Q: A phenylalanine sits on a helix in the modelled binding site of this target, a peptidoglycan-binding domain-containing protein from Streptomyces. What suits the surface around it?

The target is: MKTIRLPRVKAAVVTAGLAATLLGGTVVNAPTASAATPTCSKFKKVANGTNSYAWVPASSAGSTACQLTTGNSSTAVSTLQFTLNKCYGPERGNSGWNLGIDITVDGEFGSQTKSALKKVQQALKDSGYYDGAVDGIYGPKTSRAMHHRQYYQSNNRFDSCFRVLA

The starting minibinder, of 85 residues, is: MSIEEIEKLKKELIELAREEGADEEVEFIESIDVKKLRSKYKNRDERYEITERFVEKFADDAESFKVVKAFLKFMAEIDKFYRKQ

Folding the sequences together gives this model.
């Protein structure tokens, strides 16, 4: 079943609303997310202008307003771990911050990830980009404040670390 | 984990990917030469880039990621092994 990689996004965008409308007599959209902040469970490309994108954790509904915390296990967690290393470790390129972060990327939100995130939250707070708690929880405020790994759309090469949701 | 145990983990990962019908993932995993991914600082970017390429290429936006999760564990054990060299 997973041997063929279809373009993930373009066909699905067109058909999502139509599926709900075409099923004769029932116009029940999929349940909207509840008022509670959903868990991030995957990742998505977030466009930055016409030529760039950044990888950002997202909920199953595609919202970047989602949460990750100790015990979570998903590709959303691995996306966060890549960003922590790339944008806040020694290999951050010219646009990130070297906070000495060098953690295992395993898709499991454990103590390494929590500790690294607290360092990032504190640095973002000290810089005026973040006004939330330094609690090691990746939530919507942290997501908006953080730099994310940005790439060129034309060749998928790393460009910079950029606060795409700010 | 020793290098021999990591090679065994690679074989188990390939078998899992085959069971899931993930032939392109098998080819990707088979191309990884564990013994040539040495050095914490010399090849660390390479290990991360390999891992990132795999996730980008093969992770669906589905919530289940059995093969991808096993791959992440495999690459993490390689990284742990070589960070102690």
């Amino acid at each position: 079943m997973k041997t063929i990689r279809l373009p993930r996004v373009k066909a699905a965008v067109v058909t999502a609303g139509l599926a709900a409308t075409l099923l004769g007599g029932t116009v029940v959209n999929a349940p909207t997310a509840s008022a509670a902040t959903p868990t991030c469970s995957k990742f998505k490309k977030v466009a930055n202008g016409t030529n760039s994108y950044a990888w950002v954790p997202a909920s199953s509904a595609g919202s970047t307003a989602c949460q990750l915390t100790t015990g979570n296990s998903s590709t959303a967690v691995s996306t966060l771990q890549f960003t922590l290393n790339k944008c806040y470790g020694p290999e951050r390129g010219n646009s990130g911050w070297n906070l000495g972060i060098d953690i295992t990327v395993d898709g499991e939100f454990g103590s390494q990830t929590k500790s690294a995130l607290k360092k990032v939250q504190q640095a973002l707070k000290d810089s005026g980009y973040y006004d939330g708690a330094v609690d090691g929880i990746y939530g919507p405020k942290t997501s908006r404040a953080m730099h994310h790994r940005q790439y060129y759309q034309s060749n998928n090469r790393f460009d910079s670390c950029f606060r795409v949701l700010a | 984990m020793s290098i021999e145990e990591i090679e065994k983990l690679k074989k188990e990962l390939i078998e899992l990917a085959r069971e899931e019908g993930a032939d392109e993932e098998v080819e990707f995993i088979e191309s990884i030469d564990v013994k040539k991914l040495r050095s914490k600082y010399k090849n660390r970017d390479e290990r991360y880039e390999i891992t990132e390429r795999f996730v980008e290429k093969f992770a669906d936006d589905a919530e289940s990621f059995k093969v991808v999760k096993a791959f992440l564990k495999f690459m993490a054990e390689i990284d742990k092994f070589y960070r102690k060299q």

A: That residue is target Phe82, and the binder's third helix lies against it. Every structure and outcome here is computed, not measured. Each variant is compared with the parent, meaning the best design so far.

Q: Does D60Q, in the loop after the binder's third helix, reduce affinity?

A: No, predicted affinity stays about the same, and the parent is kept. Asp60 only grazes target Arg5 and Arg8, and Gln60 is similarly marginal beside target Lys42 and Phe43.

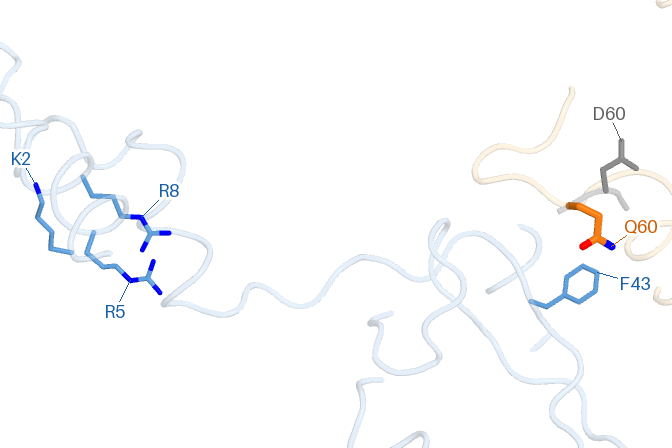
D60Q, with the old side chain gray, the new one orange, and target residues including Arg5, Arg8 and Phe43 blue. Throughout, dashed lines are the polar contacts of just the one model drawn; the text goes by what most predictions agree on, which may be fewer bonds.

Q: Would A59G, in the same loop, hurt the binder's grip?

A: No, it is predicted to improve it, and this variant becomes the parent. Ala59 rests against target Phe43, whereas Gly59 makes a backbone hydrogen bond to target Thr75. The binder shifts, losing its Glu25 salt bridge to target Arg5. Removing the methyl group may let the backbone settle closer.

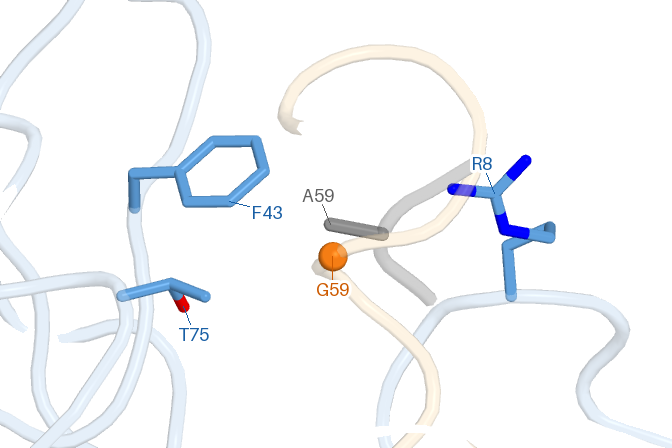
A59G with target Arg8, Phe43 and Thr75.

Q: Would the binder bind better or worse after E52M, in the third helix?

A: Worse, by prediction. Glu52 forms a salt bridge with target Arg149 and a hydrogen bond with target Tyr151. In a shifted pose, methionine keeps the contact with target Phe82 and adds target Trp55, but that packing apparently cannot replace the polar bonds.

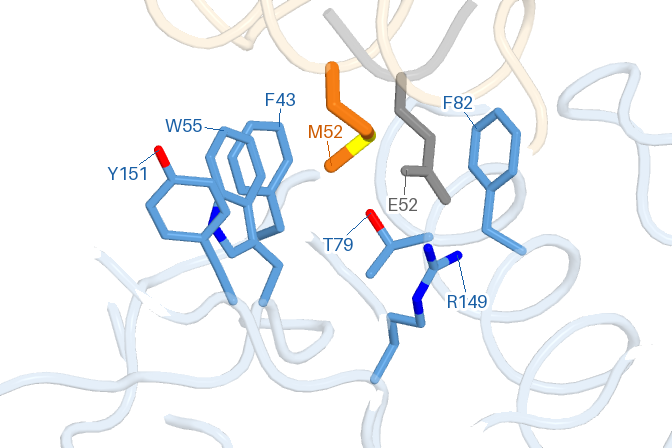
E52M with target Trp55, Phe82, Arg149 and Tyr151.

Q: Does D45P, in the loop before the third helix, reduce affinity?

A: Yes, predicted affinity falls. Asp45 pairs with target Lys86 but also sits near the negative target Glu91. Proline makes no lasting contact. The binder moves and finds new salt bridges, but its Arg44 loses target Asp102 and its Glu52 loses the bond to target Tyr151. Proline's rigidity may suit this loop poorly.

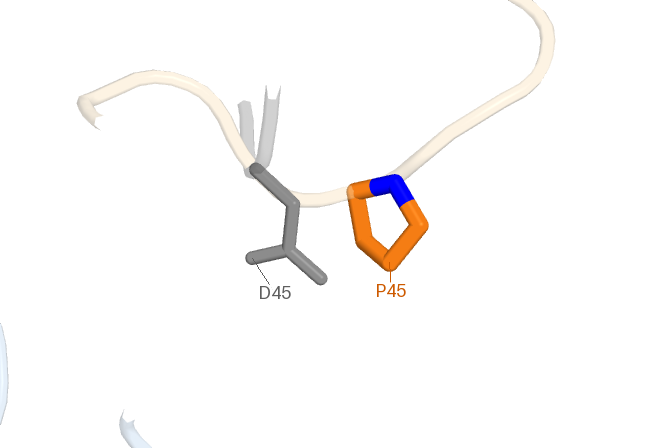
D45P, with the old binder laid onto the new pose and no target residue near enough to draw.

Q: Would V55F, in the third helix, hurt the grip?

A: Yes, it is expected to weaken binding. Val55 nestles against target Phe43 and Thr75. The ring also reaches target Ser78, but the pose changes and binder Glu52 leaves target Phe82, suggesting too much bulk.

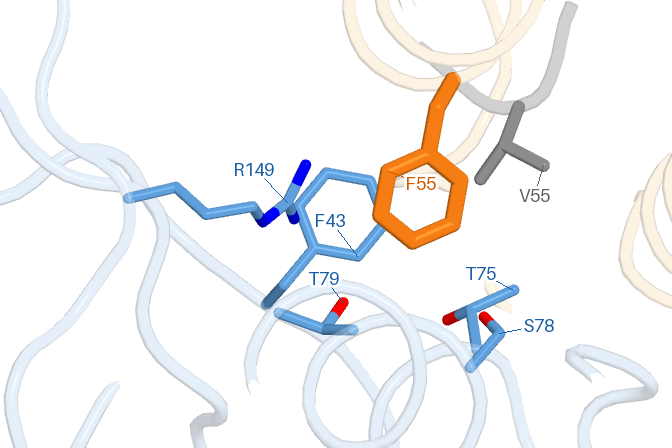
V55F with target Phe43, Thr75 and Ser78.

Q: Is binding better or worse with D60Q, now that the parent carries Gly59?

A: Far better in the prediction, and this becomes the parent. Here Asp60 has a salt bridge to target Lys42. Gln60 instead lies against target Phe43 and hydrogen-bonds to its backbone. Among other changes, binder Val68 gains target Thr75, and binder Tyr48 trades target Phe82 for a hydrogen bond to target Asp102. The pose that comes with Gly59 probably brings the amide within reach, so a mutation that is neutral in one parent can help another.

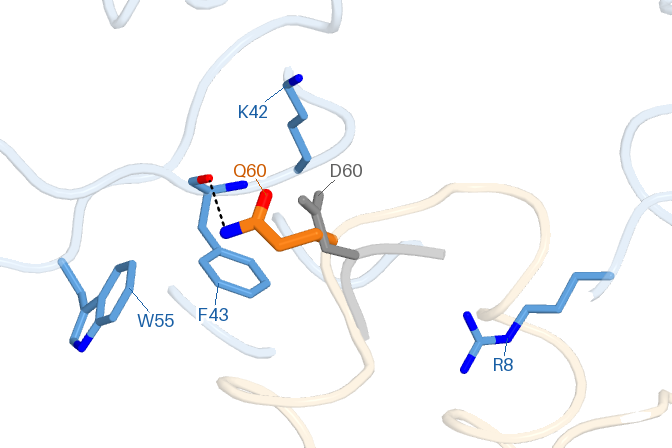
D60Q with target Lys42, Phe43 and Trp55.

Q: Does F65Y, in the fourth helix, reduce affinity?

A: Yes, the model has it falling. Phe65 covers target Ser73, Ser74, Thr75 and Gly107. Tyrosine adds hydrogen bonds to both serines but loses the glycine, and the shifted binder loses its Val68 contact with target Thr75. Accommodating the hydroxyl may cost more than its bonds return.

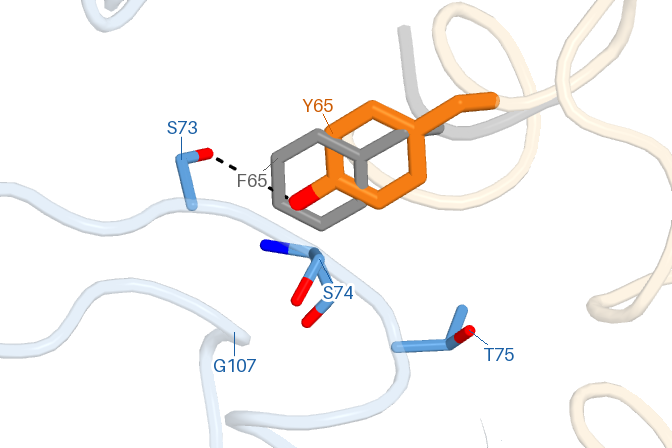
F65Y with target Ser73, Ser74, Thr75 and Gly107.

Q: Would V55A loosen the grip?

A: Yes, predicted binding is far weaker. Val55 now touches target Phe43, Thr75 and Phe82, while alanine only brushes the first. Binder Val68 also loses target Thr75. The smaller side chain probably leaves a gap in a hydrophobic patch.

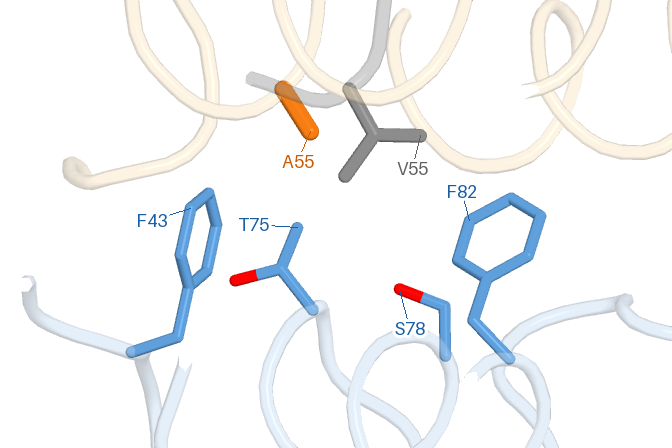
V55A with target Phe43, Thr75 and Phe82.

Q: Would binding be better or worse after A62E, in the fourth helix?

A: Neither, it is predicted to be similar, so the parent stays. Ala62 has no regular partner. Glutamate gains a hydrogen bond to target Ser41, perhaps offset by the loss of binder Tyr48's bond to target Asp102.

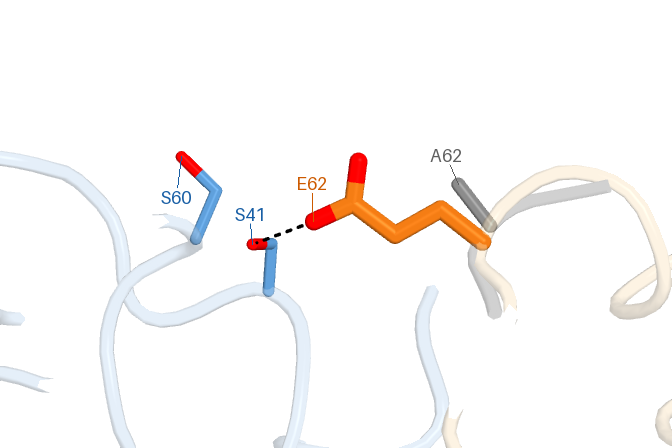
A62E with target Ser41 and Ser60.

Q: Does V55F reduce affinity with Gln60 in place?

A: Yes, computed affinity drops sharply. The ring keeps target Phe43 and Phe82 but exchanges target Thr75 for Ser78. Despite gains elsewhere, binder Glu52 again loses target Phe82, which is consistent with crowding.

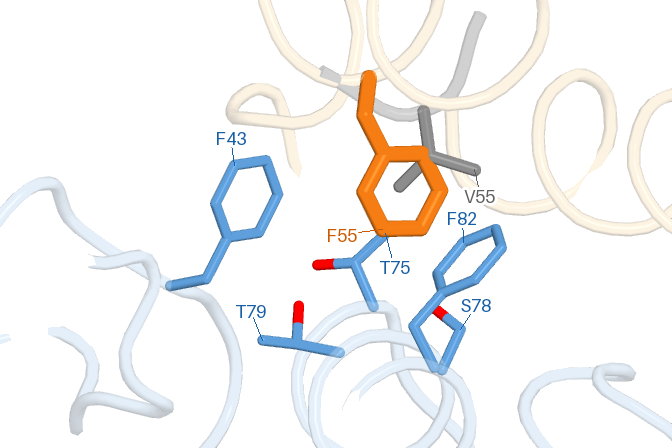
V55F with target Phe43, Thr75, Ser78 and Phe82.

Q: Would L72N, in the fourth helix, hurt the grip?

A: Yes, a large loss is predicted. Both side chains lie against target Asp106, so that contact alone doesn't explain it. The pose shifts, and binder Phe65 loses target Thr75. Burying a polar amide in place of leucine may be costly.

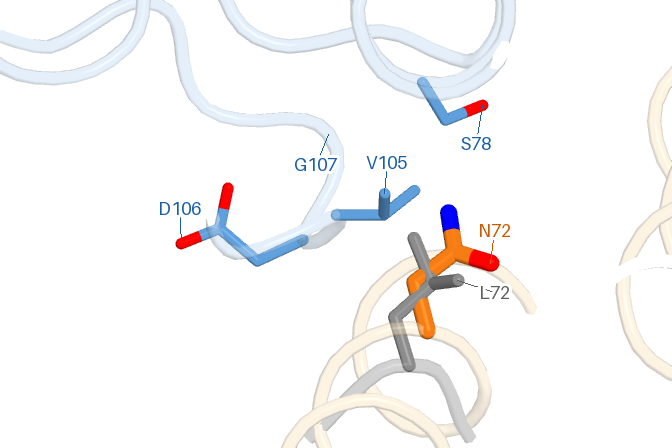
L72N with target Val105, Asp106 and Gly107.

Q: Would the binder do better or worse with V55I?

A: Worse, according to the model. Isoleucine keeps target Phe43 and Phe82 but loses target Thr75 as the binder moves. Even one extra carbon seems to disturb the fit.

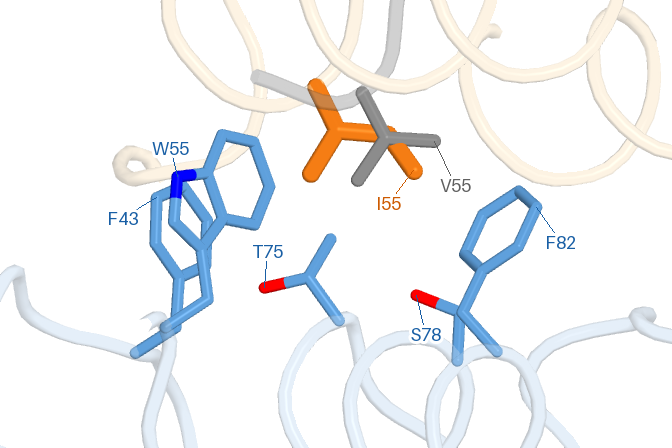
V55I with target Phe43, Thr75 and Phe82.

Q: Does E56G, in the third helix, reduce affinity?

A: Yes, it is predicted to. Glu56 lies against target Trp55 and hydrogen-bonds to it, while glycine merely skims target Phe43. Losing that anchor is a likely cause, and glycine may also loosen the helix.

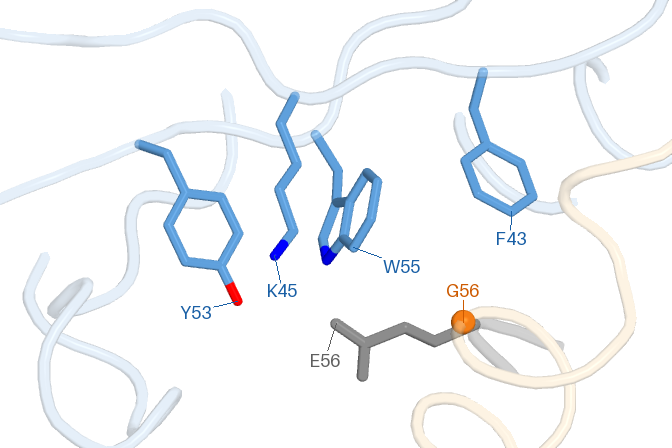
E56G with target Phe43 and Trp55.

Q: Would S64W, in the fourth helix, hurt the grip?

A: Yes, modelled binding weakens. Ser64 has no consistent contact, and tryptophan reaches target Arg8, outside the main site. The contacts don't account for the decline.

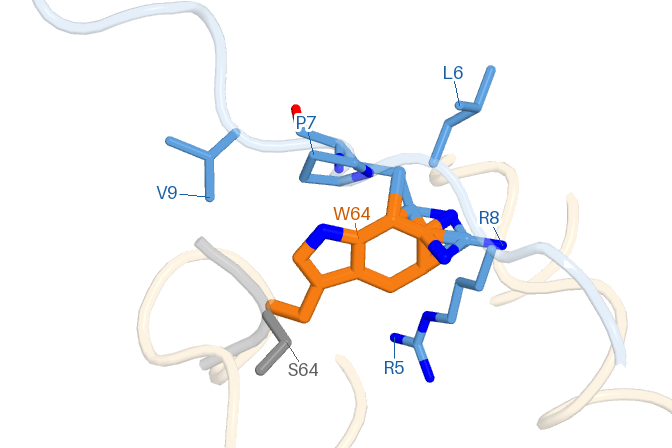
S64W with the target stretch from Arg5 to Val9.

Q: Would binding be better or worse after D45G?

A: Better, by prediction, and the mutation is kept. Gly45 makes no lasting contact, but the negative charge near target Glu91 is gone. The pose shifts, and binder Lys42 gains a salt bridge to target Asp102 and hydrogen bonds to target Glu91 and Ile103, while binder Arg44 and Tyr48 release that aspartate. Proline also removes the charge yet fares worse in an earlier parent, so flexibility may matter too.

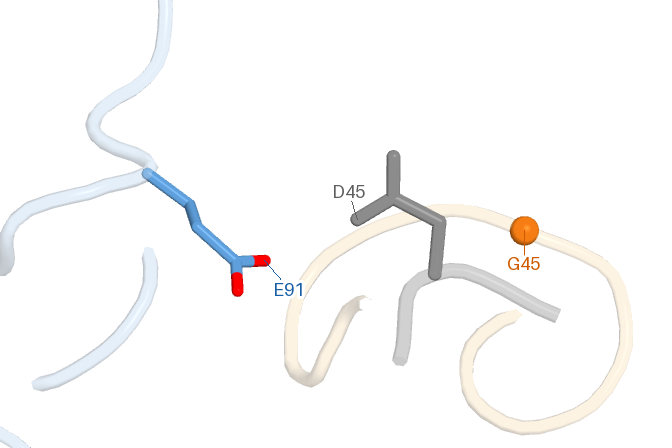
D45G with target Glu91.

Q: Which design comes out best overall?

A: The one carrying A59G, D60Q and D45G. It is predicted to bind far better than the start, with a confidently modelled interface.

Its sequence is: MSIEEIEKLKKELIELAREEGADEEVEFIESIDVKKLRSKYKNRGERYEITERFVEKFGQDAESFKVVKAFLKFMAEIDKFYRKQ

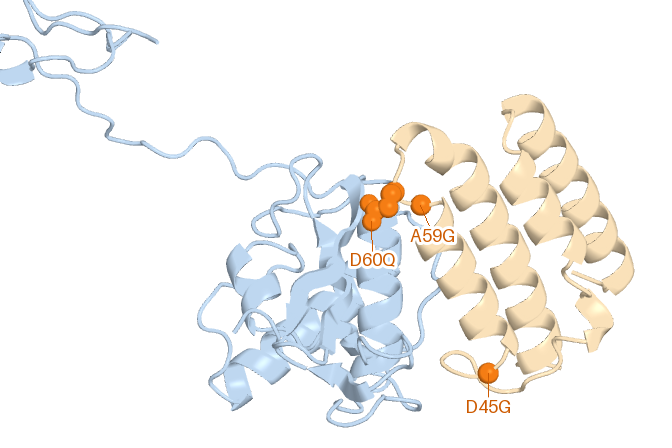
The final complex, with the target pale blue, the binder pale orange and the changed residues as orange spheres.

Q: What does this target want from a binder?

A: The predictions favor a closely fitted hydrophobic center. Binder Val55 sits among target Phe43, Thr75 and Phe82, with binder Tyr48 and Thr51 also against that last ring. Nonpolar Phe65 and Leu72 on the binder cover the neighboring target loops.

Around that center, they favor matched polar groups on the binder: Glu52 for target Arg149 and Tyr151, Glu56 for target Trp55, and Gln60, alongside Gly59, for the backbone of target Phe43. Glycine also suits position 45, where the binder's loop meets the acidic target Glu91 and Asp102.

They disfavor resizing binder Val55, removing those two glutamates, adding polarity at 65 or 72, and placing proline at 45 or tryptophan at 64.